# Mutating an antibody Fv against human C2CD3

Target, from human C2 domain-containing protein 3 (C2CD3): SSGLLDVGLRYRRSPRTAEGVLAARTVSISVQIIRACGLQAAAKALAEREPALQFSATVGVNASVTTHLSFLPQGEQRRTHPVACSFCPEFSHHVEFTCNLVTQHCSGEACFLAELLEFAEVIFAVYHENTKSASDIISIESCKEYLLGVVKVPTKELLIKRSGITGWY

Starting Fv: VH: QVQLVQPGAEVKKPGTSVKLSCKASGYTFTDYYMHWVRQAPGQGLEWIGEINPSGGYTNYNQKFQGRATLTVDKSTSTAYMELSSLRSEDTAVYYCARVPYGFYTFGAFDIWGQGTLLTVSS VL: DIVMTQSPDSLAMSLGERVTLNCKASQSVSSYVSWYQQKPGQSPKLLIYYASNRATGVPDRFSGSGSATDFTLTISSVQAEDVADYHCQQYYNWPYTFGQGTKLEIK

The two are predicted to dock like this:
Amino acid sequence: SSGLLDVGLRYRRSPRTAEGVLAARTVSISVQIIRACGLQAAAKALAEREPALQFSATVGVNASVTTHLSFLPQGEQRRTHPVACSFCPEFSHHVEFTCNLVTQHCSGEACFLAELLEFAEVIFAVYHENTKSASDIISIESCKEYLLGVVKVPTKELLIKRSGITGWY
Amino acid sequence: QVQLVQPGAEVKKPGTSVKLSCKASGYTFTDYYMHWVRQAPGQGLEWIGEINPSGGYTNYNQKFQGRATLTVDKSTSTAYMELSSLRSEDTAVYYCARVPYGFYTFGAFDIWGQGTLLTVSS
Amino acid sequence: DIVMTQSPDSLAMSLGERVTLNCKASQSVSSYVSWYQQKPGQSPKLLIYYASNRATGVPDRFSGSGSATDFTLTISSVQAEDVADYHCQQYYNWPYTFGQGTKLEIK
């Protein structure tokens, strides 16, 4: 990728709740998506790749970021609101994923979350979002996302760095 | 040109193993998950599992856990699915299929290989 | 496992007719449903994702709708090249599951 994304990840146990011991067996993976920069080359490449979009790479992109954790299903994935017309969007987005310390894979076998984090990634996909036109009678719906870049952060570092992972990627 | 290329057919005897290949081209191999789906003759589609080529993370349908193994070779942009202890019920067309990252698209198969017909018979 | 049930199992239509295919999930899958067209002897082709978004290159006559548990694929004016099996699929949760398919034929 030609651009950069400023993110933070933290892994910490959830506070104890009124439910007692079972609630103490959960952890939070906090994801911060702060900003991106350097999207000019990605915008140019998109304009060349999708000429029918009639996208002008000199104006900026309507950027959004989708967060994928490998061991969570699609229904648990999150995304930022789009930031319009920028090559350096500020998202200031925070999301928390609550996970059990002992969990079951699709295979049905129980395992510790640490074993899953060994091989997993947090994947940040940066998209240009085409704006839906409500006034276009011919077009029923045109809500499309166009990939600008992908940032992958291995989660195994969360097992080592108690303060988390932060920085530009 | 994005495409996934698979061998046309394989014939195996029960009790043996097979390793099916899927060669990707026209895109950055490590930026998409690869999935495997099979279709027995005259039957519906059945999801086998997924692999993230970047980190090697795999996830399997419980029905195939212990028999199916997904791997990749990043240097050749090739995904592999190995199925062991073959039975006649494993006779099917085996597809590889690509999944883009996206809030709307992760889990939808946007590009499919042409499939490999595996025949398991005595 | 989330069971996807399609109806009808098969149907025969005249050219130009409107076709509606149904898919019901055994539990809510939000809008995480895709539809595939599989012509005889070919691999599936993505038509619709996220219940209602057409994939690139898919003709306007194909449309999808629904949420939660009840989903439809509509072909507004059936063409000869639309002869195929049609599959719905949920991708809300693992394992990903497909409906049994609906076979569309032309009279």

The site spans a strand surface including target T66, H68, E121, E129, E145 and K152, the stretch from S70 to R79, and patches around C106 and C143. Numbering runs sequentially along each chain, and antibody residues are marked heavy-chain or light-chain.

All structures and outcomes here are computed predictions, and none comes from an assay. Each mutant is made from the baseline, the best design so far, and compared with it.

## CDR-H3 and the surrounding loops

The first mutant combines heavy-chain F103Q with light-chain Y91R and Y92S. The phenylalanine rests against target T66 and R79, while the tyrosines meet target Q74 and G75, respectively.

Against the baseline, predicted binding is judged worse. The glutamine hydrogen-bonds to target R79 and the arginine to target Q74, but the serine loses a backbone bond to target G75. The polar contacts may not repay the removal of three aromatic rings. The baseline stays.

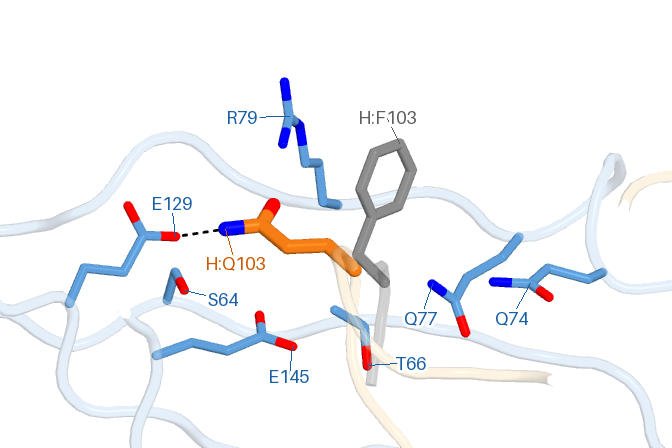
Heavy-chain F103Q is shown with the old side chain in gray, the new in orange, and target residues including T66 and R79 in blue. Only one of the repeated predictions is pictured each time, with dashes for its possible hydrogen bonds; the discussion ignores those that don't recur across predictions.

Next come heavy-chain Y57W, F103Y and Y104R. Heavy-chain Y57 lies against target S70 and F71, and heavy-chain F103 against target T66 and R79. Heavy-chain Y104 hydrogen-bonds to target R79 and touches target C143 and E145.

With these mutations, recognition is predicted to deteriorate sharply, so the set is dropped. The complex cannot be modelled reliably, leaving the cause unknown.

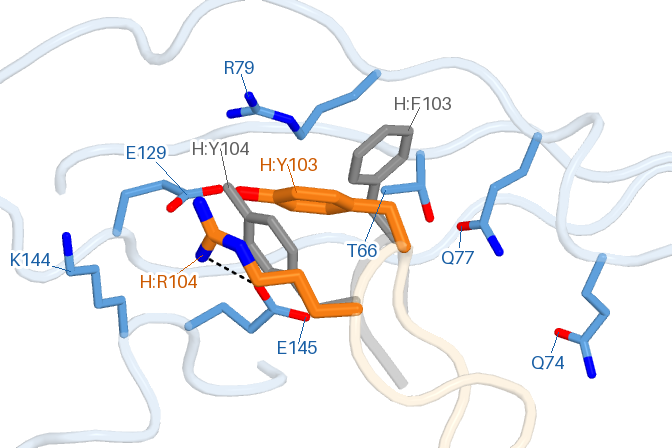
Heavy-chain F103Y and Y104R appear with target T66, R79, E129 and E145.

Heavy-chain E50Y, N59K and F103V replace, respectively, a residue without steady target contact, one grazing target H105 and C106, and the ring against target T66 and R79.

Predicted affinity falls steeply, and the baseline stands. No dependable binding geometry emerges to show which mutation is responsible.

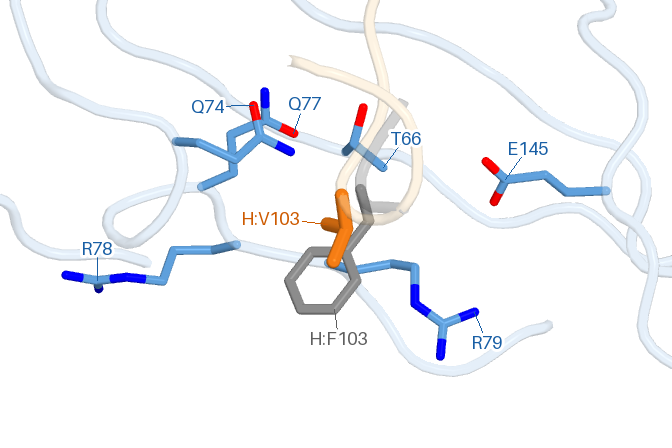
Heavy-chain F103V appears with target T66, Q74 and R79.

Heavy-chain F106W comes with light-chain Y50G and Y92N. The phenylalanine contacts target H68, light-chain Y50 has no consistent partner, and light-chain Y92 lies against target G75.

The computed verdict is destabilizing for binding, and the mutant is discarded. The tryptophan hydrogen-bonds to target H68 and reaches target Q74, while the asparagine keeps the backbone bond to target G75 but loses the packing. That loss, or a vanished bond from heavy-chain Y33 to target S70, may contribute, though neither is isolated.

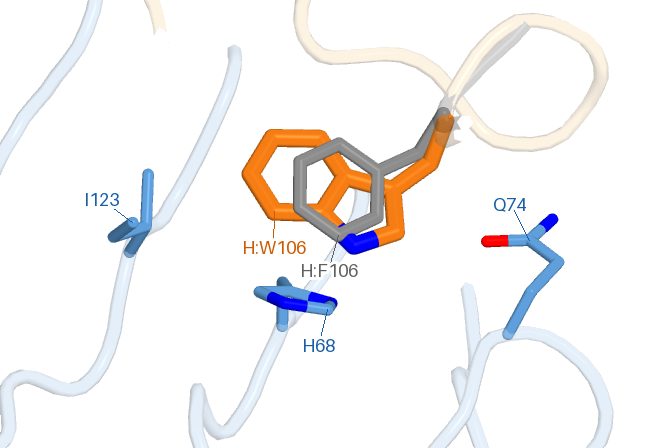
Heavy-chain F106W appears with target H68, Q74 and I123.

## The heavy chain near target F71 and E145

Heavy-chain Y57W is now paired with heavy-chain T105L. The tyrosine sits on target S70 and F71, and the threonine only brushes target E145.

This mutant's predicted binding is judged better, and it becomes the baseline. The tryptophan keeps the tyrosine's partners and adds target H105 and L116, while the leucine still just brushes target E145. A broader ring may bury more surface, but either mutation could supply the gain.

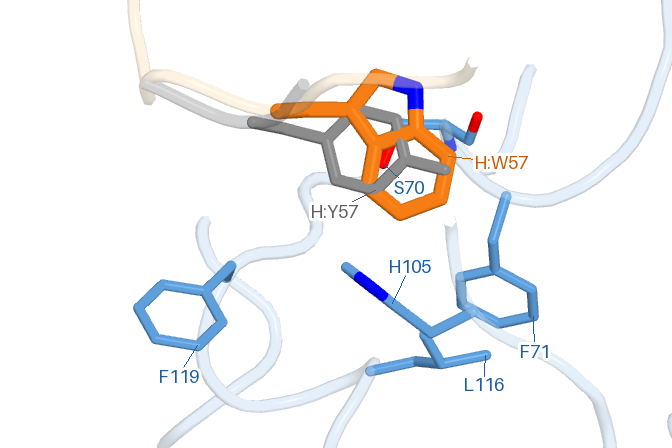
Heavy-chain Y57W appears with target S70, F71, H105 and L116.

The reversion heavy-chain W57Y is combined with light-chain Y50G. The tryptophan covers target S70, F71, H105 and L116, whereas the light-chain tyrosine makes no lasting contact.

Should both be made, recognition is expected to deteriorate, so the baseline holds. The restored tyrosine bonds to the backbone of target S70 but misses target H105 and L116, and heavy-chain Y104 loses its bond to target R79. These losses may matter, but the two mutations' effects cannot be separated.

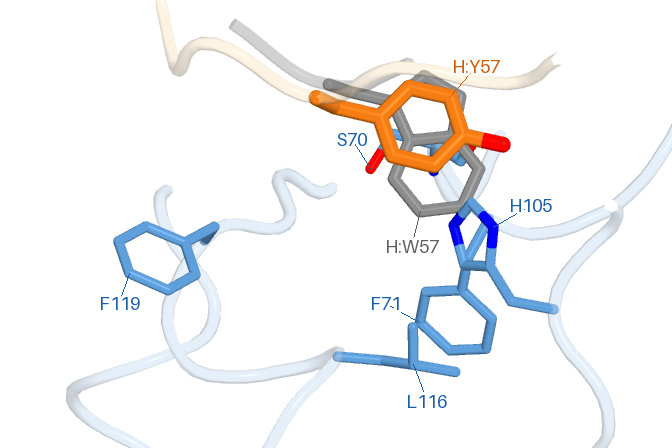
Heavy-chain W57Y appears with target S70, F71, H105 and L116.

Heavy-chain Y104R is tried alone. In this baseline, the tyrosine hydrogen-bonds to target R79 and meets target E145 through packing and a backbone bond.

Predicted affinity goes up, and the mutation is carried forward. The arginine forms salt bridges with target E129 and E145 and hydrogen-bonds to the backbones of target I140 and C143. Its long, positive side chain probably suits this acidic pair well enough to outweigh repulsion from nearby target R79.

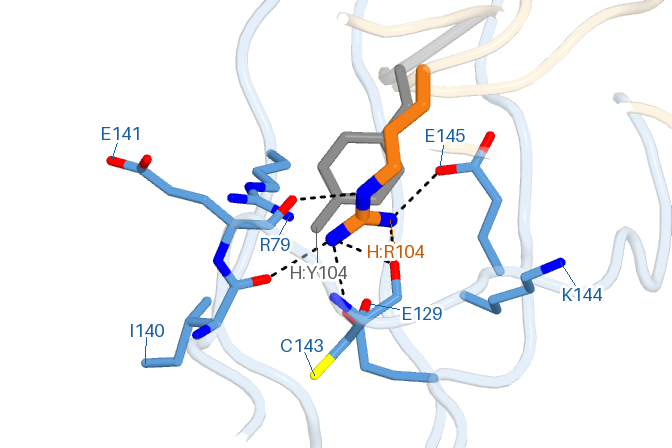
Heavy-chain Y104R appears with target R79, E129, C143 and E145.

Heavy-chain W57M and G102M are joined by light-chain W94F. Heavy-chain W57 now contacts target S70, F71, F119 and A120, and the glycine skims target Q74, Q77, A125 and E145. Light-chain W94 spans target F71, L72 and P73.

The set is predicted to be strongly destabilizing for binding and is dropped. Heavy-chain M57 retains only target F71 and F119, heavy-chain M102 meets target Y127, and light-chain F94 loses target F71. The antibody shifts, shedding hydrogen bonds to target E121 and K152. Shrinking both tryptophans, or adding bulk at the glycine, could explain the displacement.

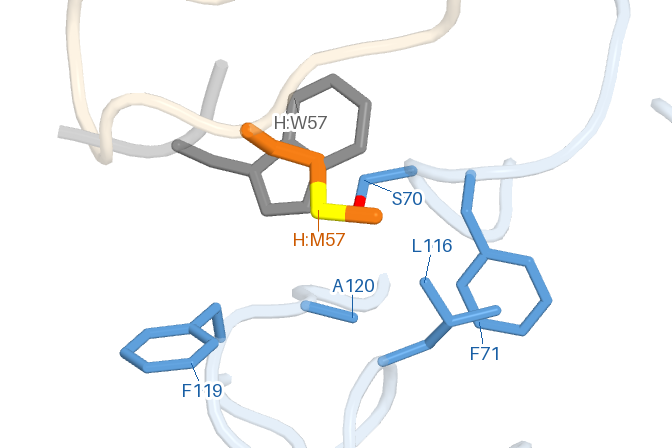
Heavy-chain W57M appears with target S70, F71 and F119.

## The light-chain loops and CDR-H2

The next mutant carries heavy-chain E50Q and N59K with light-chain Y50G and N53Y. Light-chain N53 grazes target C143 and K144, and the other three have no steady contact.

Its modelled binding is judged better, and all four mutations enter the baseline. Light-chain Y53 settles against target C143, heavy-chain K59 brushes target C106, and the other two still lack partners. Elsewhere, heavy-chain Y33 and G102 gain hydrogen bonds to target H68 and T66, respectively. The added packing or small loop adjustments may help, but credit belongs to the group.

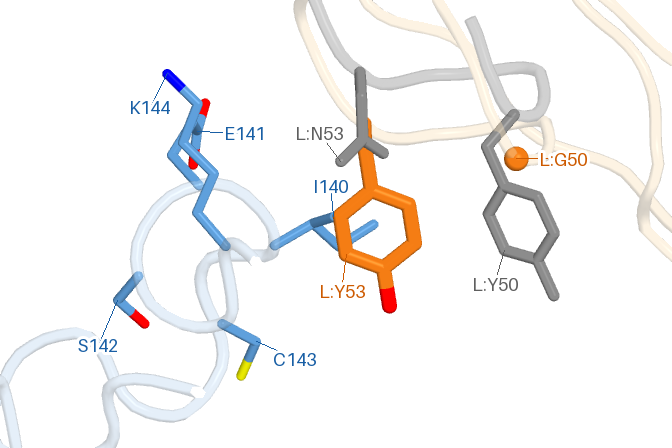
Light-chain N53Y and Y50G appear with target I140 through K144.

Light-chain Y92L and Y96H replace tyrosines that lie against, and hydrogen-bond to, target G75 and Q74, respectively.

With both made, recognition is expected to continue about unaltered, and neither is kept. Both hydrogen bonds survive while the packing goes, suggesting that these rings are dispensable here.

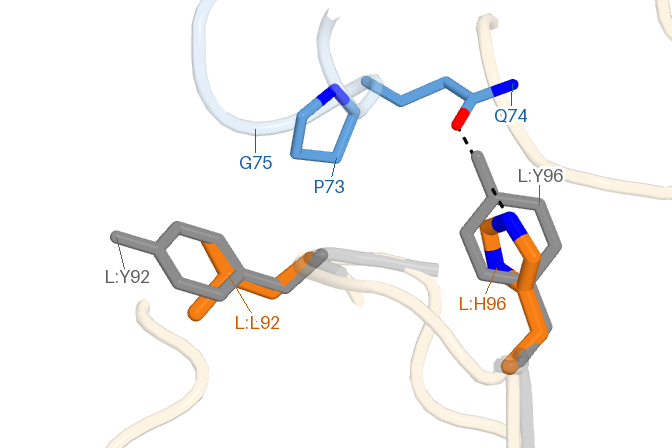
Light-chain Y92L and Y96H appear with target P73, Q74 and G75.

Heavy-chain W57Y is now made alone, at a stage when the tryptophan rests on just target S70 and F71.

Predicted affinity is essentially flat, and tryptophan stays. Tyrosine covers the same two residues, so either ring seems sufficient in this background. This cautions against crediting the earlier paired gain to tryptophan alone.

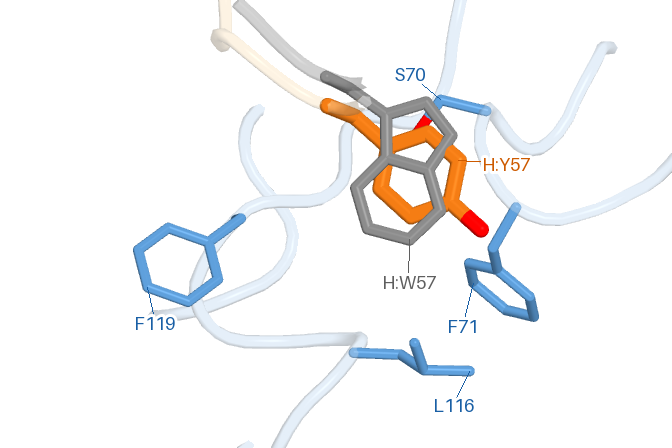
Heavy-chain W57Y appears with target S70, F71, L116 and F119.

## Both chains along target T66 to R79

Heavy-chain F103Y accompanies light-chain V33L and S34A. The phenylalanine contacts target T66, R79 and Y127, while neither light-chain residue steadily engages the target.

The computed verdict is neutral for binding, leaving the baseline in place. The tyrosine preserves the packing and adds a hydrogen bond to target R79, and the light-chain replacements find no partners. The new bond may merely replace one to water.

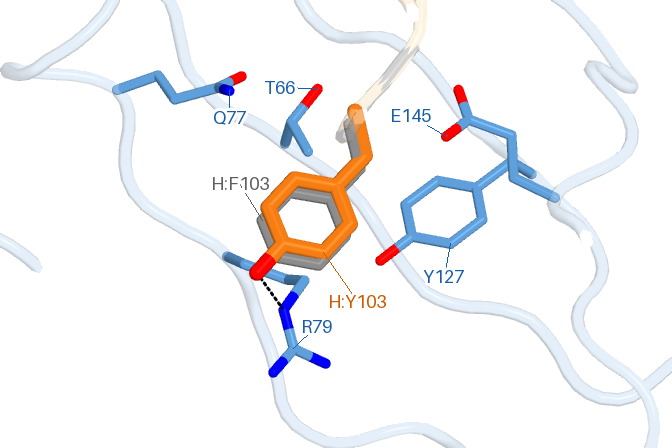
Heavy-chain F103Y appears with target T66, R79 and Y127.

Heavy-chain F103Y is then paired with light-chain T56E. The phenylalanine has the same partners as before, and the threonine hydrogen-bonds to target K144.

Predicted binding is judged about equivalent, and the pair is not adopted. The tyrosine again bonds to target R79. The glutamate forms a salt bridge with target K144 but approaches target E50, so attraction and repulsion may cancel.

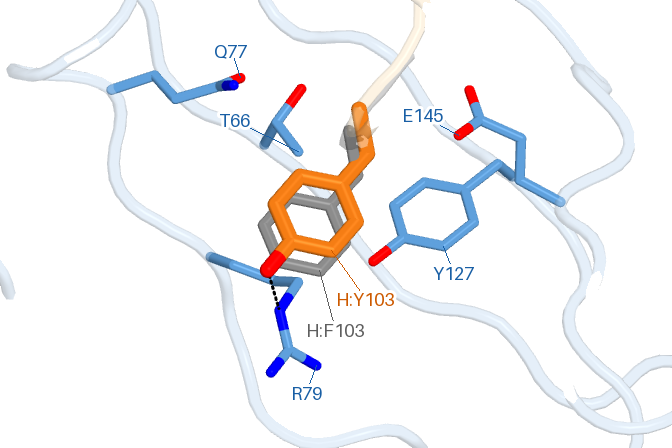
Heavy-chain F103Y appears with target Q77, R79, Y127 and E145.

Heavy-chain K59L is combined with light-chain Y32T and W94N. The lysine grazes target C106, the tyrosine touches target G75 and bonds to target Q77, and the tryptophan covers target F71, L72 and P73.

Should these be made, recognition is predicted to deteriorate, so they are set aside. The leucine picks up target F71, L72 and P73, but the asparagine retains only target P73 and the threonine has no steady contact. The leucine's packing probably cannot compensate for two lost aromatics.

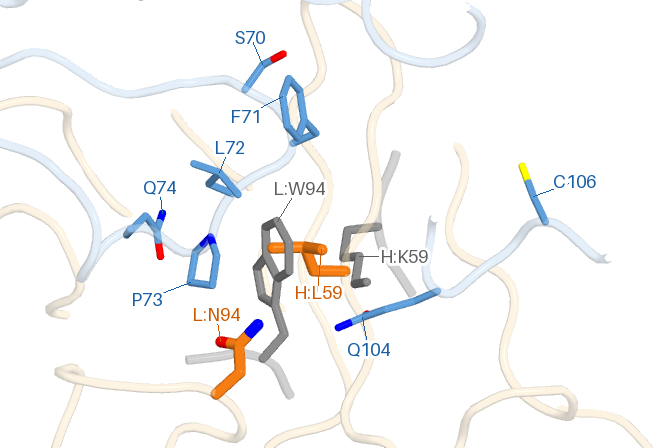
Light-chain W94N and heavy-chain K59L appear with target F71, L72, P73 and C106.

## The whole interface

The best design carries heavy-chain E50Q, Y57W, N59K, Y104R and T105L with light-chain Y50G and N53Y. It is predicted to bind far better than the starting Fv, with a confidently modelled interface.

Final Fv: VH: QVQLVQPGAEVKKPGTSVKLSCKASGYTFTDYYMHWVRQAPGQGLEWIGQINPSGGWTKYNQKFQGRATLTVDKSTSTAYMELSSLRSEDTAVYYCARVPYGFRLFGAFDIWGQGTLLTVSS VL: DIVMTQSPDSLAMSLGERVTLNCKASQSVSSYVSWYQQKPGQSPKLLIYGASYRATGVPDRFSGSGSATDFTLTISSVQAEDVADYHCQQYYNWPYTFGQGTKLEIK

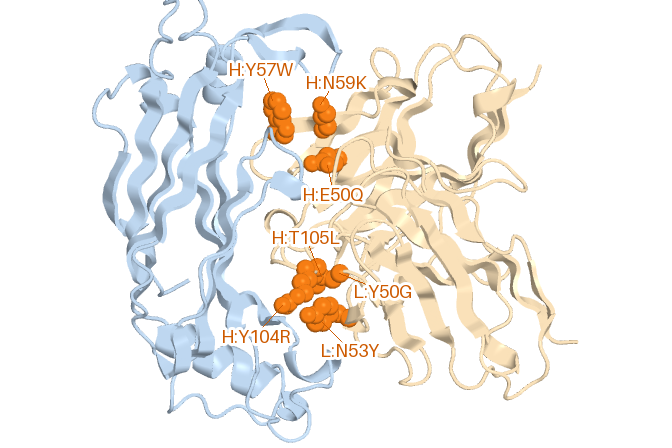
The final complex shows the target in pale blue, the antibody in pale orange, and side chains that differ from the start as orange spheres.

The predictions most clearly favor arginine at heavy-chain 104, facing target E129 and E145, the only gain traced to one mutation. Around it, they favor aromatics: phenylalanine or tyrosine at heavy-chain 103 against target T66 and R79, tryptophan or tyrosine at heavy-chain 57 against target F71, and tryptophan at light-chain 94 across target F71 to P73. Light-chain Y53 against target C143 is supported as part of a group.

Polar contacts complete the modelled interface, from heavy-chain T30, N52 and S54 to target E121 and K152, and from the backbone of light-chain 92 to target G75. Extra bonds to target R79 or K144 bring no evident predicted gain.

The predictions disfavor combinations that remove the ring at heavy-chain 103, shrink light-chain W94 or Y32, or enlarge heavy-chain G102, although none of these mutations is tested alone.